# Designing an antibody Fv against an Immunity protein 35 domain-containing protein

The target is an Immunity protein 35 domain-containing protein, possibly a single domain of it: MIQLEEARRRVEAVLASDEEPVAITHELEVVEGWLFCFQSLRYLQSGEISDALAGNGPIFVDRHTGEQHALGTAYPPEDALRQHLASRALPSDAAAADF

The starting Fv, with its heavy chain (HC) and light chain (LC) each numbered sequentially, is: VH: QVQLVQSGAEVKKPGASVKVSCKASGYTFTDSLINWMRQAPGQGLEWMGWIDPDNGKTKYADKFQGRVTFTLDTSISTAYMELSRLRSDDTAVYYCARQEQGTLYFDYWGQGTLVTVSS VL: DVVMTQSPLSLPVTLGQPASISCRSSQSDGGWTIRGEAHWYLQKPGQSPQLLIYKASDRFSGVPDRFSGSGSGTDFTLKISRVEAEDVGVYYCMQADQGRATFGQGTKLEIK

Predicted structure:
């Protein structure tokens, strides 16, 4: 079982491997772990919609396993988590960097 | 080596406009944003907005939208801030500061320009 | 809009003693934490602000190692391990987001 600080560190490490600089912008603790939303530094600097990442769905970190799951952008983050949890019999490890 | 040099102090009457210059040196002018801040006597720092010398885009803080205009003369690496319809509570020191591309902080600041608005 | 709240607003310190300044950013609704990183500036008497700490913890060029920054998310701290006379001034935290910047109210550090 991991803590928020370690969960965040792991997500930051994955995001740091991206060629475009990004940062975590929002965090939510849920019973199963944490959700992290992120965005490009270009957008955070400019505020221009054309600088925003597309396809930057939230990353879920499971507090028990420490595994990270990219949830995609088809649903709002909490709904995307519910979809993920419902499908756990066939988990996907699609990386957040699938953008 | 990076240096931002601002124009001298100004005294203005209410209703007038003021234009403050900020001349940059020691770096490629178009590679960084120029942010503008002000500070009323005895008060804190207040962000006014920025201009991107690479493309001329601007962002203004809501409080100043409609009264402030940022412009450039890239041939002399200079940014300008013009504030119109001045009021006595616009009395402040005005600062320019550099924000490198891809960063969220201001690394080098001008020396400040005192603008006094009095009747 | 993000609001940056500093405490204390006035900080009298004895020379050679530690000092600590906190900065808190506002949170969004629904249990979500807006994550930002504080940047710290010092404005010495009669001078322009100067960058001390960026990205919560990185010291800017020429800043002595007695200055340290920490924190993440919404809570940030600037520490001075041993205050010197040259550290007198007003300390500001700042956060930029979506093309906008917001400063804290400032913390005035004085030698008592």
């Amino acid at each position: 079982m991991i803590q928020l600080e370690e969960a965040r560190r792991r997500v930051e490490a994955v995001l740091a491997s991206d060629e475009e600089p990004v940062a975590i912008t929002h965090e939510l603790e849920v019973v199963e772990g944490w959700l992290f939303c992120f965005q490009s530094l270009r957008y955070l600097q400019s505020g221009e919609i054309s600088d925003a990442l597309a396809g930057n769905g939230p990353i879920f970190v499971d507090r028990h396993t420490g595994e990270q799951h990219a949830l995609g952008t088809a649903y709002p983050p909490e709904d995307a988590l519910r979809q993920h949890l419902a499908s756990r019999a066939l988990p996907s490890d699609a990386a957040a960097a699938d953008f | 080596q990076v240096q931002l040099v601002q124009s001298g102090a100004e005294v203005k009457k209410p209703g007038a406009s003021v234009k403050v210059s900020c001349k940059a040196s020691g770096y490629t002018f178009t590679d960084s944003l120029i942010n503008w801040m002000r500070q009323a006597p005895g008060q804190g720092l207040e962000w006014m907005g920025w201009i991107d010398p690479d493309n001329g885009k601007t962002k203004y803080a809501d409080k100043f939208q409609g009264r402030v205009t940022f412009t450039l003369d890239t041939s002399i690496s200079t940014a300008y801030m013009e504030l119109s319809r001045l009021r006595s509570d616009d009395t402040a020191v005005y600062y320019c500061a550099r924000q490198e591309q891809g960063t969220l902080y201001f690394d080098y600041w001008g020396q400040g320009t005192l603008v006094t608005v009095s009747s | 809009d993000v609001v940056m709240t500093q405490s204390p607003l006035s900080l009298p310190v004895t020379l050679g003693q530690p000092a600590s300044i906190s900065c808190r950013s506002s949170q969004s609704d629904g249990g979500w934490t807006i994550r930002g990183e504080a940047h710290w500036y010092l404005q010495k008497p009669g001078q322009s602000p100067q960058l001390l700490i960026y990205k919560a913890s990185d010291r800017f060029s020429g800043v002595p190692d007695r200055f340290s920054g920490s924190g993440s998310g919404t809570d940030f701290t600037l520490k001075i391990s041993r205050v010197e006379a040259e550290d007198v001034g007003v300390y500001y935290c700042m956060q930029a987001d979506q093309g906008r910047a917001t400063f804290g109210q400032g913390t005035k550090l004085e030698i008592k």

All structures and binding outcomes here are computer predictions, not measurements.

## 1. LC T33K and R35Y

In CDR-L1, T33 pairs backbones with target E27. LC R35 pairs backbones with target T25, forms a salt bridge with E27 and rests against I24 and R8. What follows from LC T33K with R35Y?

Predicted binding is stronger, and this variant becomes the current lead. Both backbone bonds survive, LC K33 takes over the salt bridge, and LC Y35 hydrogen-bonds to target R8 and E27. The pair probably helps by removing a positive charge beside R8 while still complementing E27.

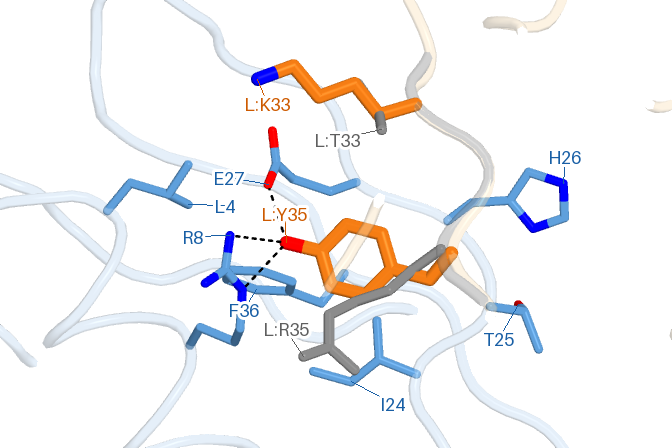
LC R35Y and T33K near target R8, I24, T25 and E27, with old side chains gray, new ones orange and target residues blue. Here and below, any dashes link polar atoms that lie close in one sampled model; only those that persist from model to model count as bonds in the text.

## 2. LC G99M

G99 in CDR-L3 makes a backbone hydrogen bond with target L44. How does LC G99M fare?

It weakens predicted binding. The methionine finds no lasting contact, HC W50 loses its packing against target S46, and LC Q98 loses its packing against target Y43. Glycine may allow a loop shape or close approach that a side chain prevents.

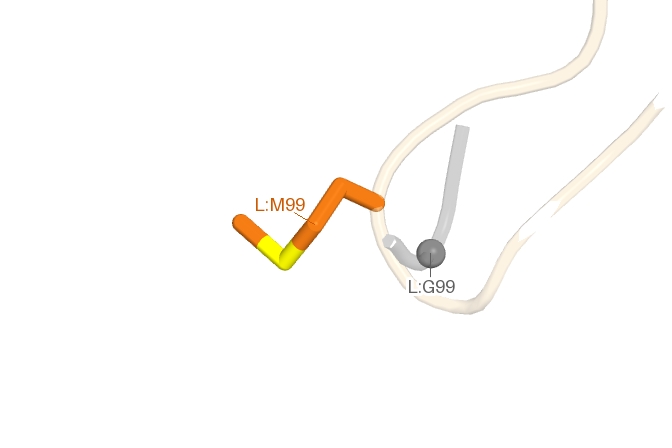
LC G99M, with the earlier binder superimposed on the new pose.

## 3. LC Y35F and G99R

LC Y35 hydrogen-bonds to target R8 and E27, while LC G99 bonds to the backbone of target L44. What happens with LC Y35F and G99R together?

Predicted binding is far weaker, and the Fv cannot be placed reliably on the target. Losing the tyrosine hydroxyl, crowding the glycine site, or both could be responsible.

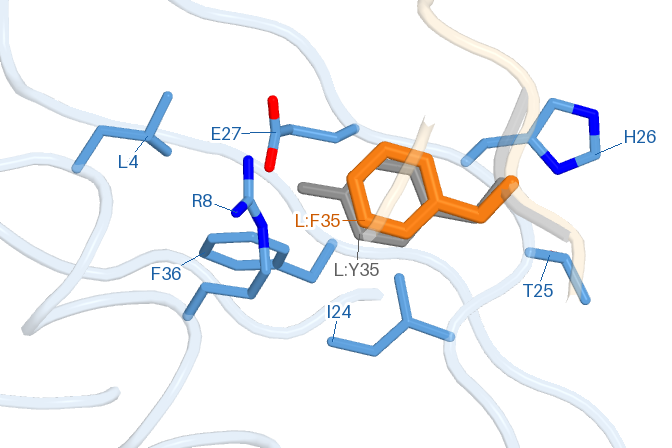
LC Y35F beside target R8, I24, T25 and E27.

## 4. HC Q101N

Q101 in CDR-H3 only grazes target Q45. What does shortening it through HC Q101N do?

Predicted binding is essentially unchanged, so the current lead stays. Asparagine is just as peripheral to target Q45, which suggests that this side chain contributes little.

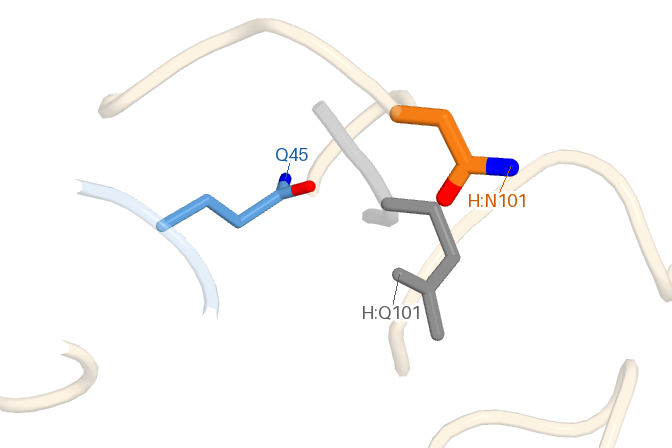
HC Q101N next to target Q45.

## 5. LC K33T and Q98E

LC K33 holds target E27 by a backbone bond and a salt bridge. In CDR-L3, Q98 touches and hydrogen-bonds to target Y43 and pairs backbones with L44. What is the effect of LC K33T with Q98E?

The result is much weaker predicted binding, with no dependable model of the complex. Threonine cannot form the salt bridge, and glutamate may put a poorly solvated charge near target Y43 and L44. Their effects cannot be separated here.

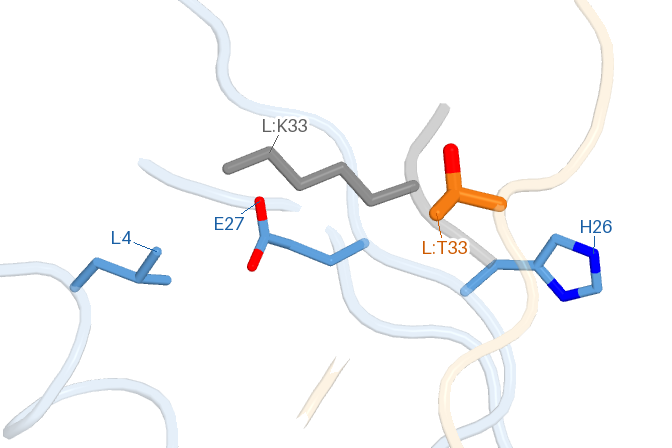
LC K33T overlaid on the earlier design's pose, near target L4, H26 and E27.

## 6. HC L33S and L104W

L33 in CDR-H1 lies against target Q45, and L104 in CDR-H3 against target L44 and Q45. How does the design respond to HC L33S with L104W?

Predicted binding becomes far weaker, and the Fv's placement is uncertain. Serine may leave a gap beside this target helix, while tryptophan may crowd it.

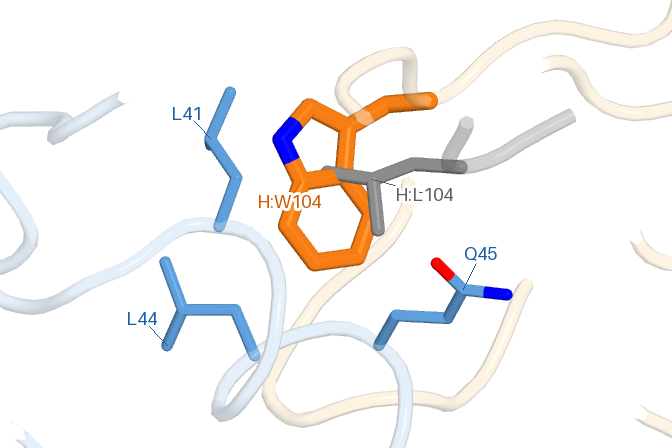
HC L104W with target L41, L44 and Q45.

## 7. HC E100P and LC D97F

E100 in CDR-H3 bonds through its backbone to target Q45, while D97 in CDR-L3 scarcely reaches target L44. What comes of HC E100P with LC D97F?

This pair gives stronger predicted binding, and both mutations join the current lead. HC P100 keeps the backbone bond, and LC F97 settles against target T25 and L44. Added nonpolar contact, a stiffer heavy-chain loop and less negative charge facing an acidic target are all plausible contributors.

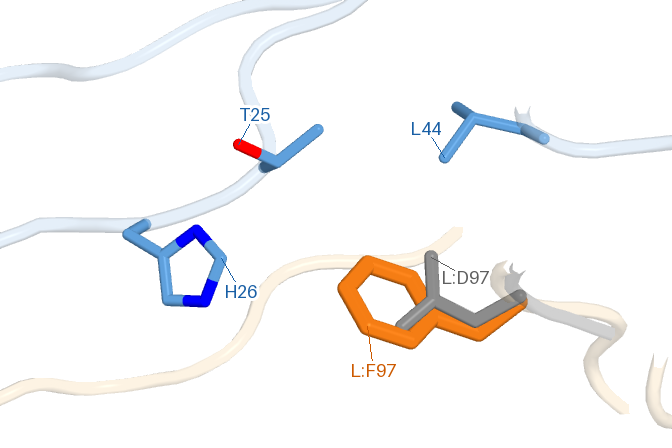
LC D97F beside target T25, H26 and L44.

## 8. HC L33H and L104I

HC L33 contacts target Q45, and HC L104 contacts target L44 and Q45. Where do HC L33H and L104I take the design?

Predicted binding is much weaker. Both new residues keep those partners, but HC T103 loses its backbone bond to target Q45, and LC F97 loses its packing against target T25 and L44. The altered shapes may shift neighboring loops. LC K33 regains its salt bridge to target E27, absent in the current lead, but this evidently does not compensate.

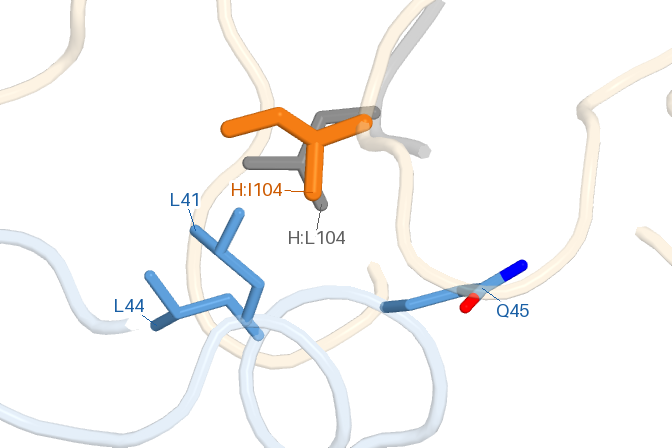
HC L104I near target L41, L44 and Q45.

## 9. HC T103D and LC F97L

The backbone of T103 in CDR-H3 bonds to target Q45, and LC F97 leans on target T25 and L44. What do HC T103D and LC F97L bring?

They make predicted binding weaker. HC D103 retains the bond, but LC L97 only brushes target L44. Reduced packing is a likely cause, although the added negative charge could also matter.

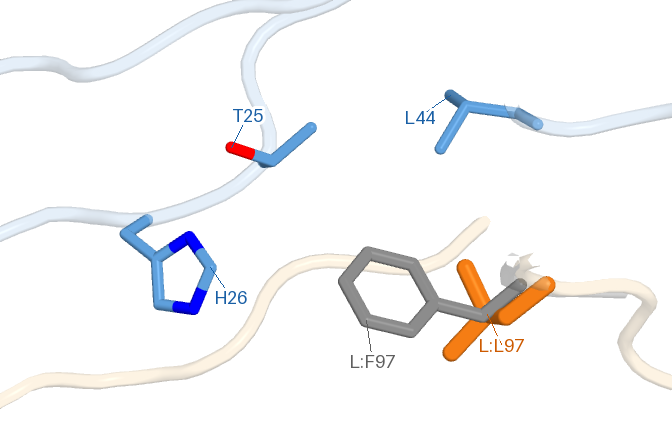
LC F97L with target T25, H26 and L44.

## 10. LC K33I and Y35R

In the current lead, LC K33 pairs backbones with target E27, and LC Y35 lies across target R8, I24, T25 and E27. How does a variant with LC K33I and Y35R compare?

Its predicted binding is far weaker. The backbone bonds persist, and LC R35 forms salt bridges with target E12 and E27. However, it also sits near the like-charged target R8, which loses its hydrogen bonds to LC position 35 and the framework residue LC S72. These costs may outweigh the bridges, and isoleucine could add its own.

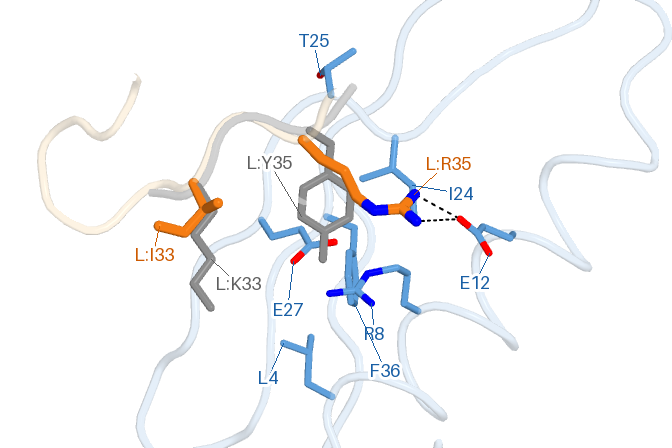
LC Y35R and K33I among target R8, E12, I24, T25 and E27.

## 11. HC L33R and LC W32F

HC L33 touches target Q45, while W32 in CDR-L1 nestles among target H26, E27, L28, L35, C37 and P77. What results from HC L33R with LC W32F?

Much weaker binding is predicted. HC R33 adds a hydrogen bond to target Q45 and contact with S46, but LC F32 no longer reaches target L35. The smaller ring may underfill its pocket, though the arginine could also carry a penalty.

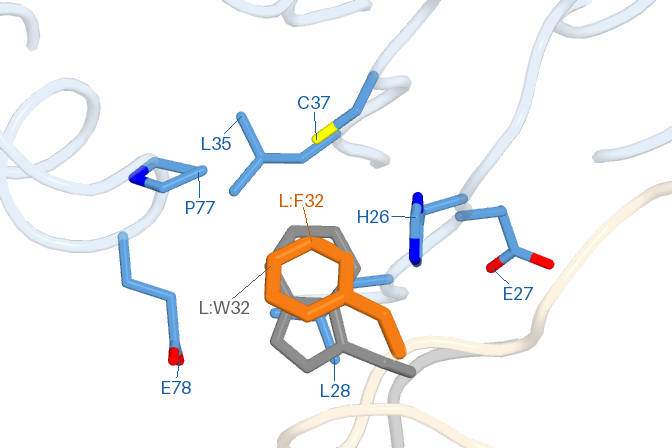
LC W32F amid target H26, L28, L35, C37 and P77.

## 12. LC I34L and Y35R

I34 in CDR-L1 rests on target H26, and LC Y35 hydrogen-bonds to target R8 and E27. What happens when LC I34L accompanies Y35R?

Predicted binding is far weaker. LC L34 still touches target H26. LC R35 again bridges to target E12 and E27 while lying near R8, and the LC S72 bond again disappears. The repeated pattern points toward the arginine, although that mutation is never tested alone.

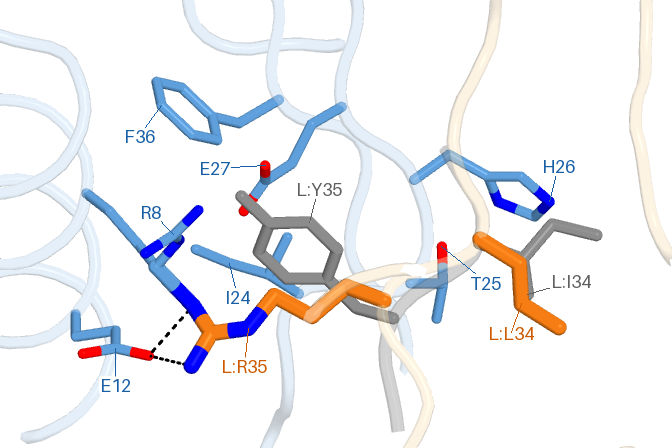
LC Y35R and I34L near target R8, E12, H26 and E27.

## 13. LC Q98W

LC Q98 sits against target Y43 and pairs backbones with L44. What does LC Q98W do?

It strengthens predicted binding and is carried into the current lead. Tryptophan keeps the backbone bond and spans target T25, H26, Y43 and L44, so its broad ring probably helps by covering strand and helix together. Elsewhere, LC K33 recovers its salt bridge with target E27, while LC F97 gives up contact with target T25.

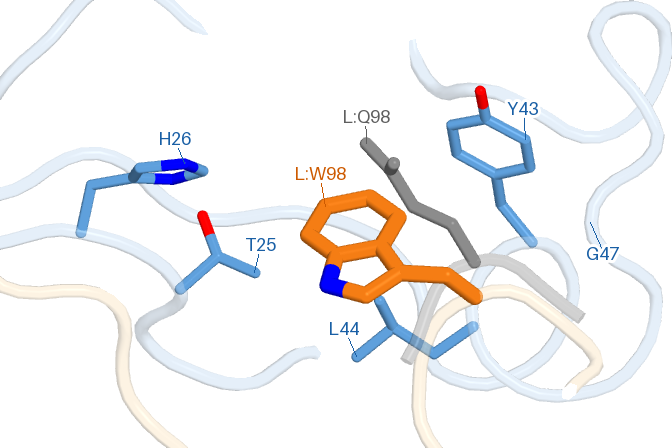
LC Q98W beside target T25, H26, Y43 and L44.

## 14. HC Q101H

HC Q101 makes only glancing contact with target Q45. How does the ring introduced by HC Q101H affect the design?

Predicted binding stays about level, and the mutation is not kept. Histidine hardly meets target Q45 either, consistent with a position on the fringe of the interface.

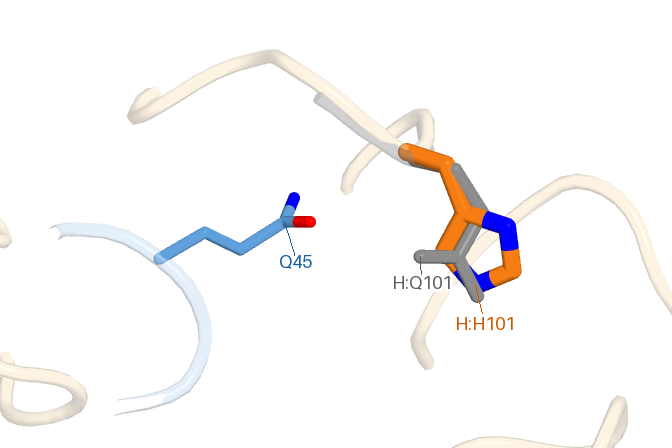
HC Q101H next to target Q45.

## 15. LC K33G and Y35A

LC K33 forms a salt bridge with target E27, and LC Y35 covers target R8, I24, T25 and E27. What is the outcome of LC K33G with Y35A?

Predicted binding is far weaker, and no trustworthy arrangement of the complex emerges. Glycine and alanine could still make backbone bonds, so the likely cause is lost side-chain interactions, perhaps combined with a floppier loop.

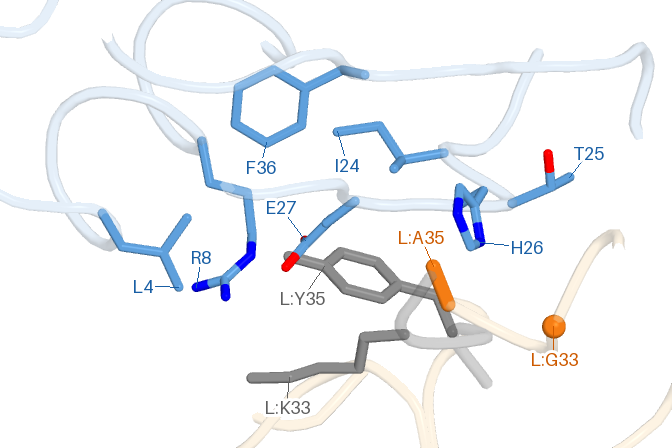
LC Y35A and K33G with target R8, I24, T25 and E27.

## 16. LC W32Q

LC W32 is surrounded by target H26, E27, L28, L35, C37 and P77. How does LC W32Q turn out?

This mutation alone makes predicted binding far weaker and leaves the binding geometry unresolved. A flexible, polar glutamine probably cannot replace a broad ring in this largely nonpolar pocket.

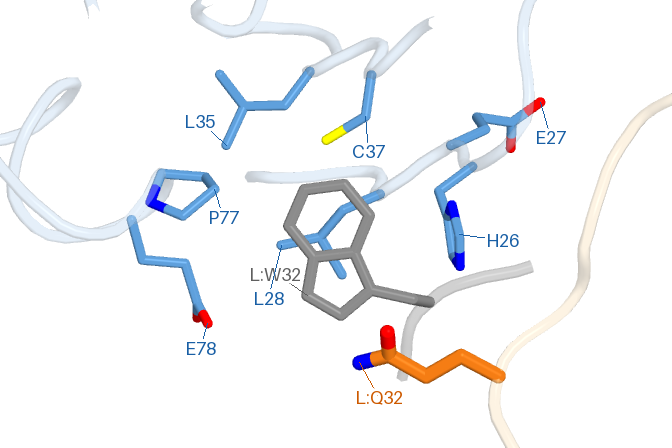
LC W32Q overlaid on the earlier design's pose, among target H26, L28, L35, C37 and P77.

## The final design and what the predictions favor

The best design is variant 13, which carries HC E100P and LC T33K, R35Y, D97F and Q98W. Its predicted binding is far stronger than that of the starting Fv, and its interface is modelled with confidence.

Its sequence is: VH: QVQLVQSGAEVKKPGASVKVSCKASGYTFTDSLINWMRQAPGQGLEWMGWIDPDNGKTKYADKFQGRVTFTLDTSISTAYMELSRLRSDDTAVYYCARQPQGTLYFDYWGQGTLVTVSS VL: DVVMTQSPLSLPVTLGQPASISCRSSQSDGGWKIYGEAHWYLQKPGQSPQLLIYKASDRFSGVPDRFSGSGSGTDFTLKISRVEAEDVGVYYCMQAFWGRATFGQGTKLEIK

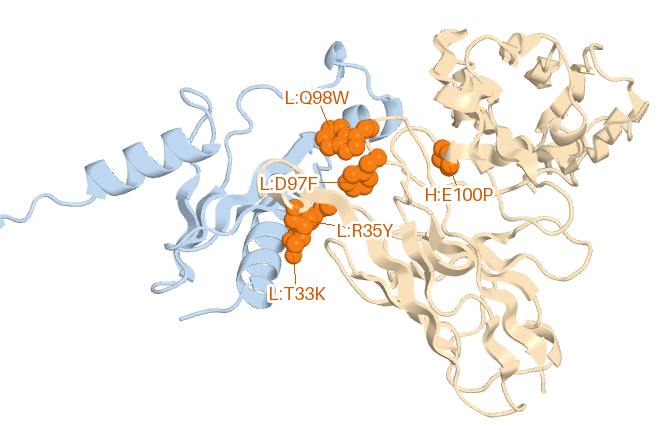
The final complex, with the target pale blue, the binder pale orange and side chains that differ from the start as orange spheres.

Along the target strand from I24 to L28, the predictions favor backbone pairing with CDR-L1, anchored by tryptophan at LC 32. They also favor the combination of lysine at LC 33, facing target E27, and tyrosine at LC 35, whose neutral ring and hydroxyl suit the mixed charges of target R8 and E27.

Around target Y43 to S46, they favor aromatic residues at LC 97 and 98, glycine at LC 99 and leucines at HC 33 and 104. HC W50 touches target S46, and the backbones of HC P100, G102 and T103 hold target Q45. HC 101 tolerates both replacements tried.

The predictions argue against shrinking LC W32, putting positive charge beside target R8, adding bulk at LC 99 or replacing both HC leucines together. The preferences at LC 32, 98 and 99 have support from single mutations, while the others are inferred from pairs.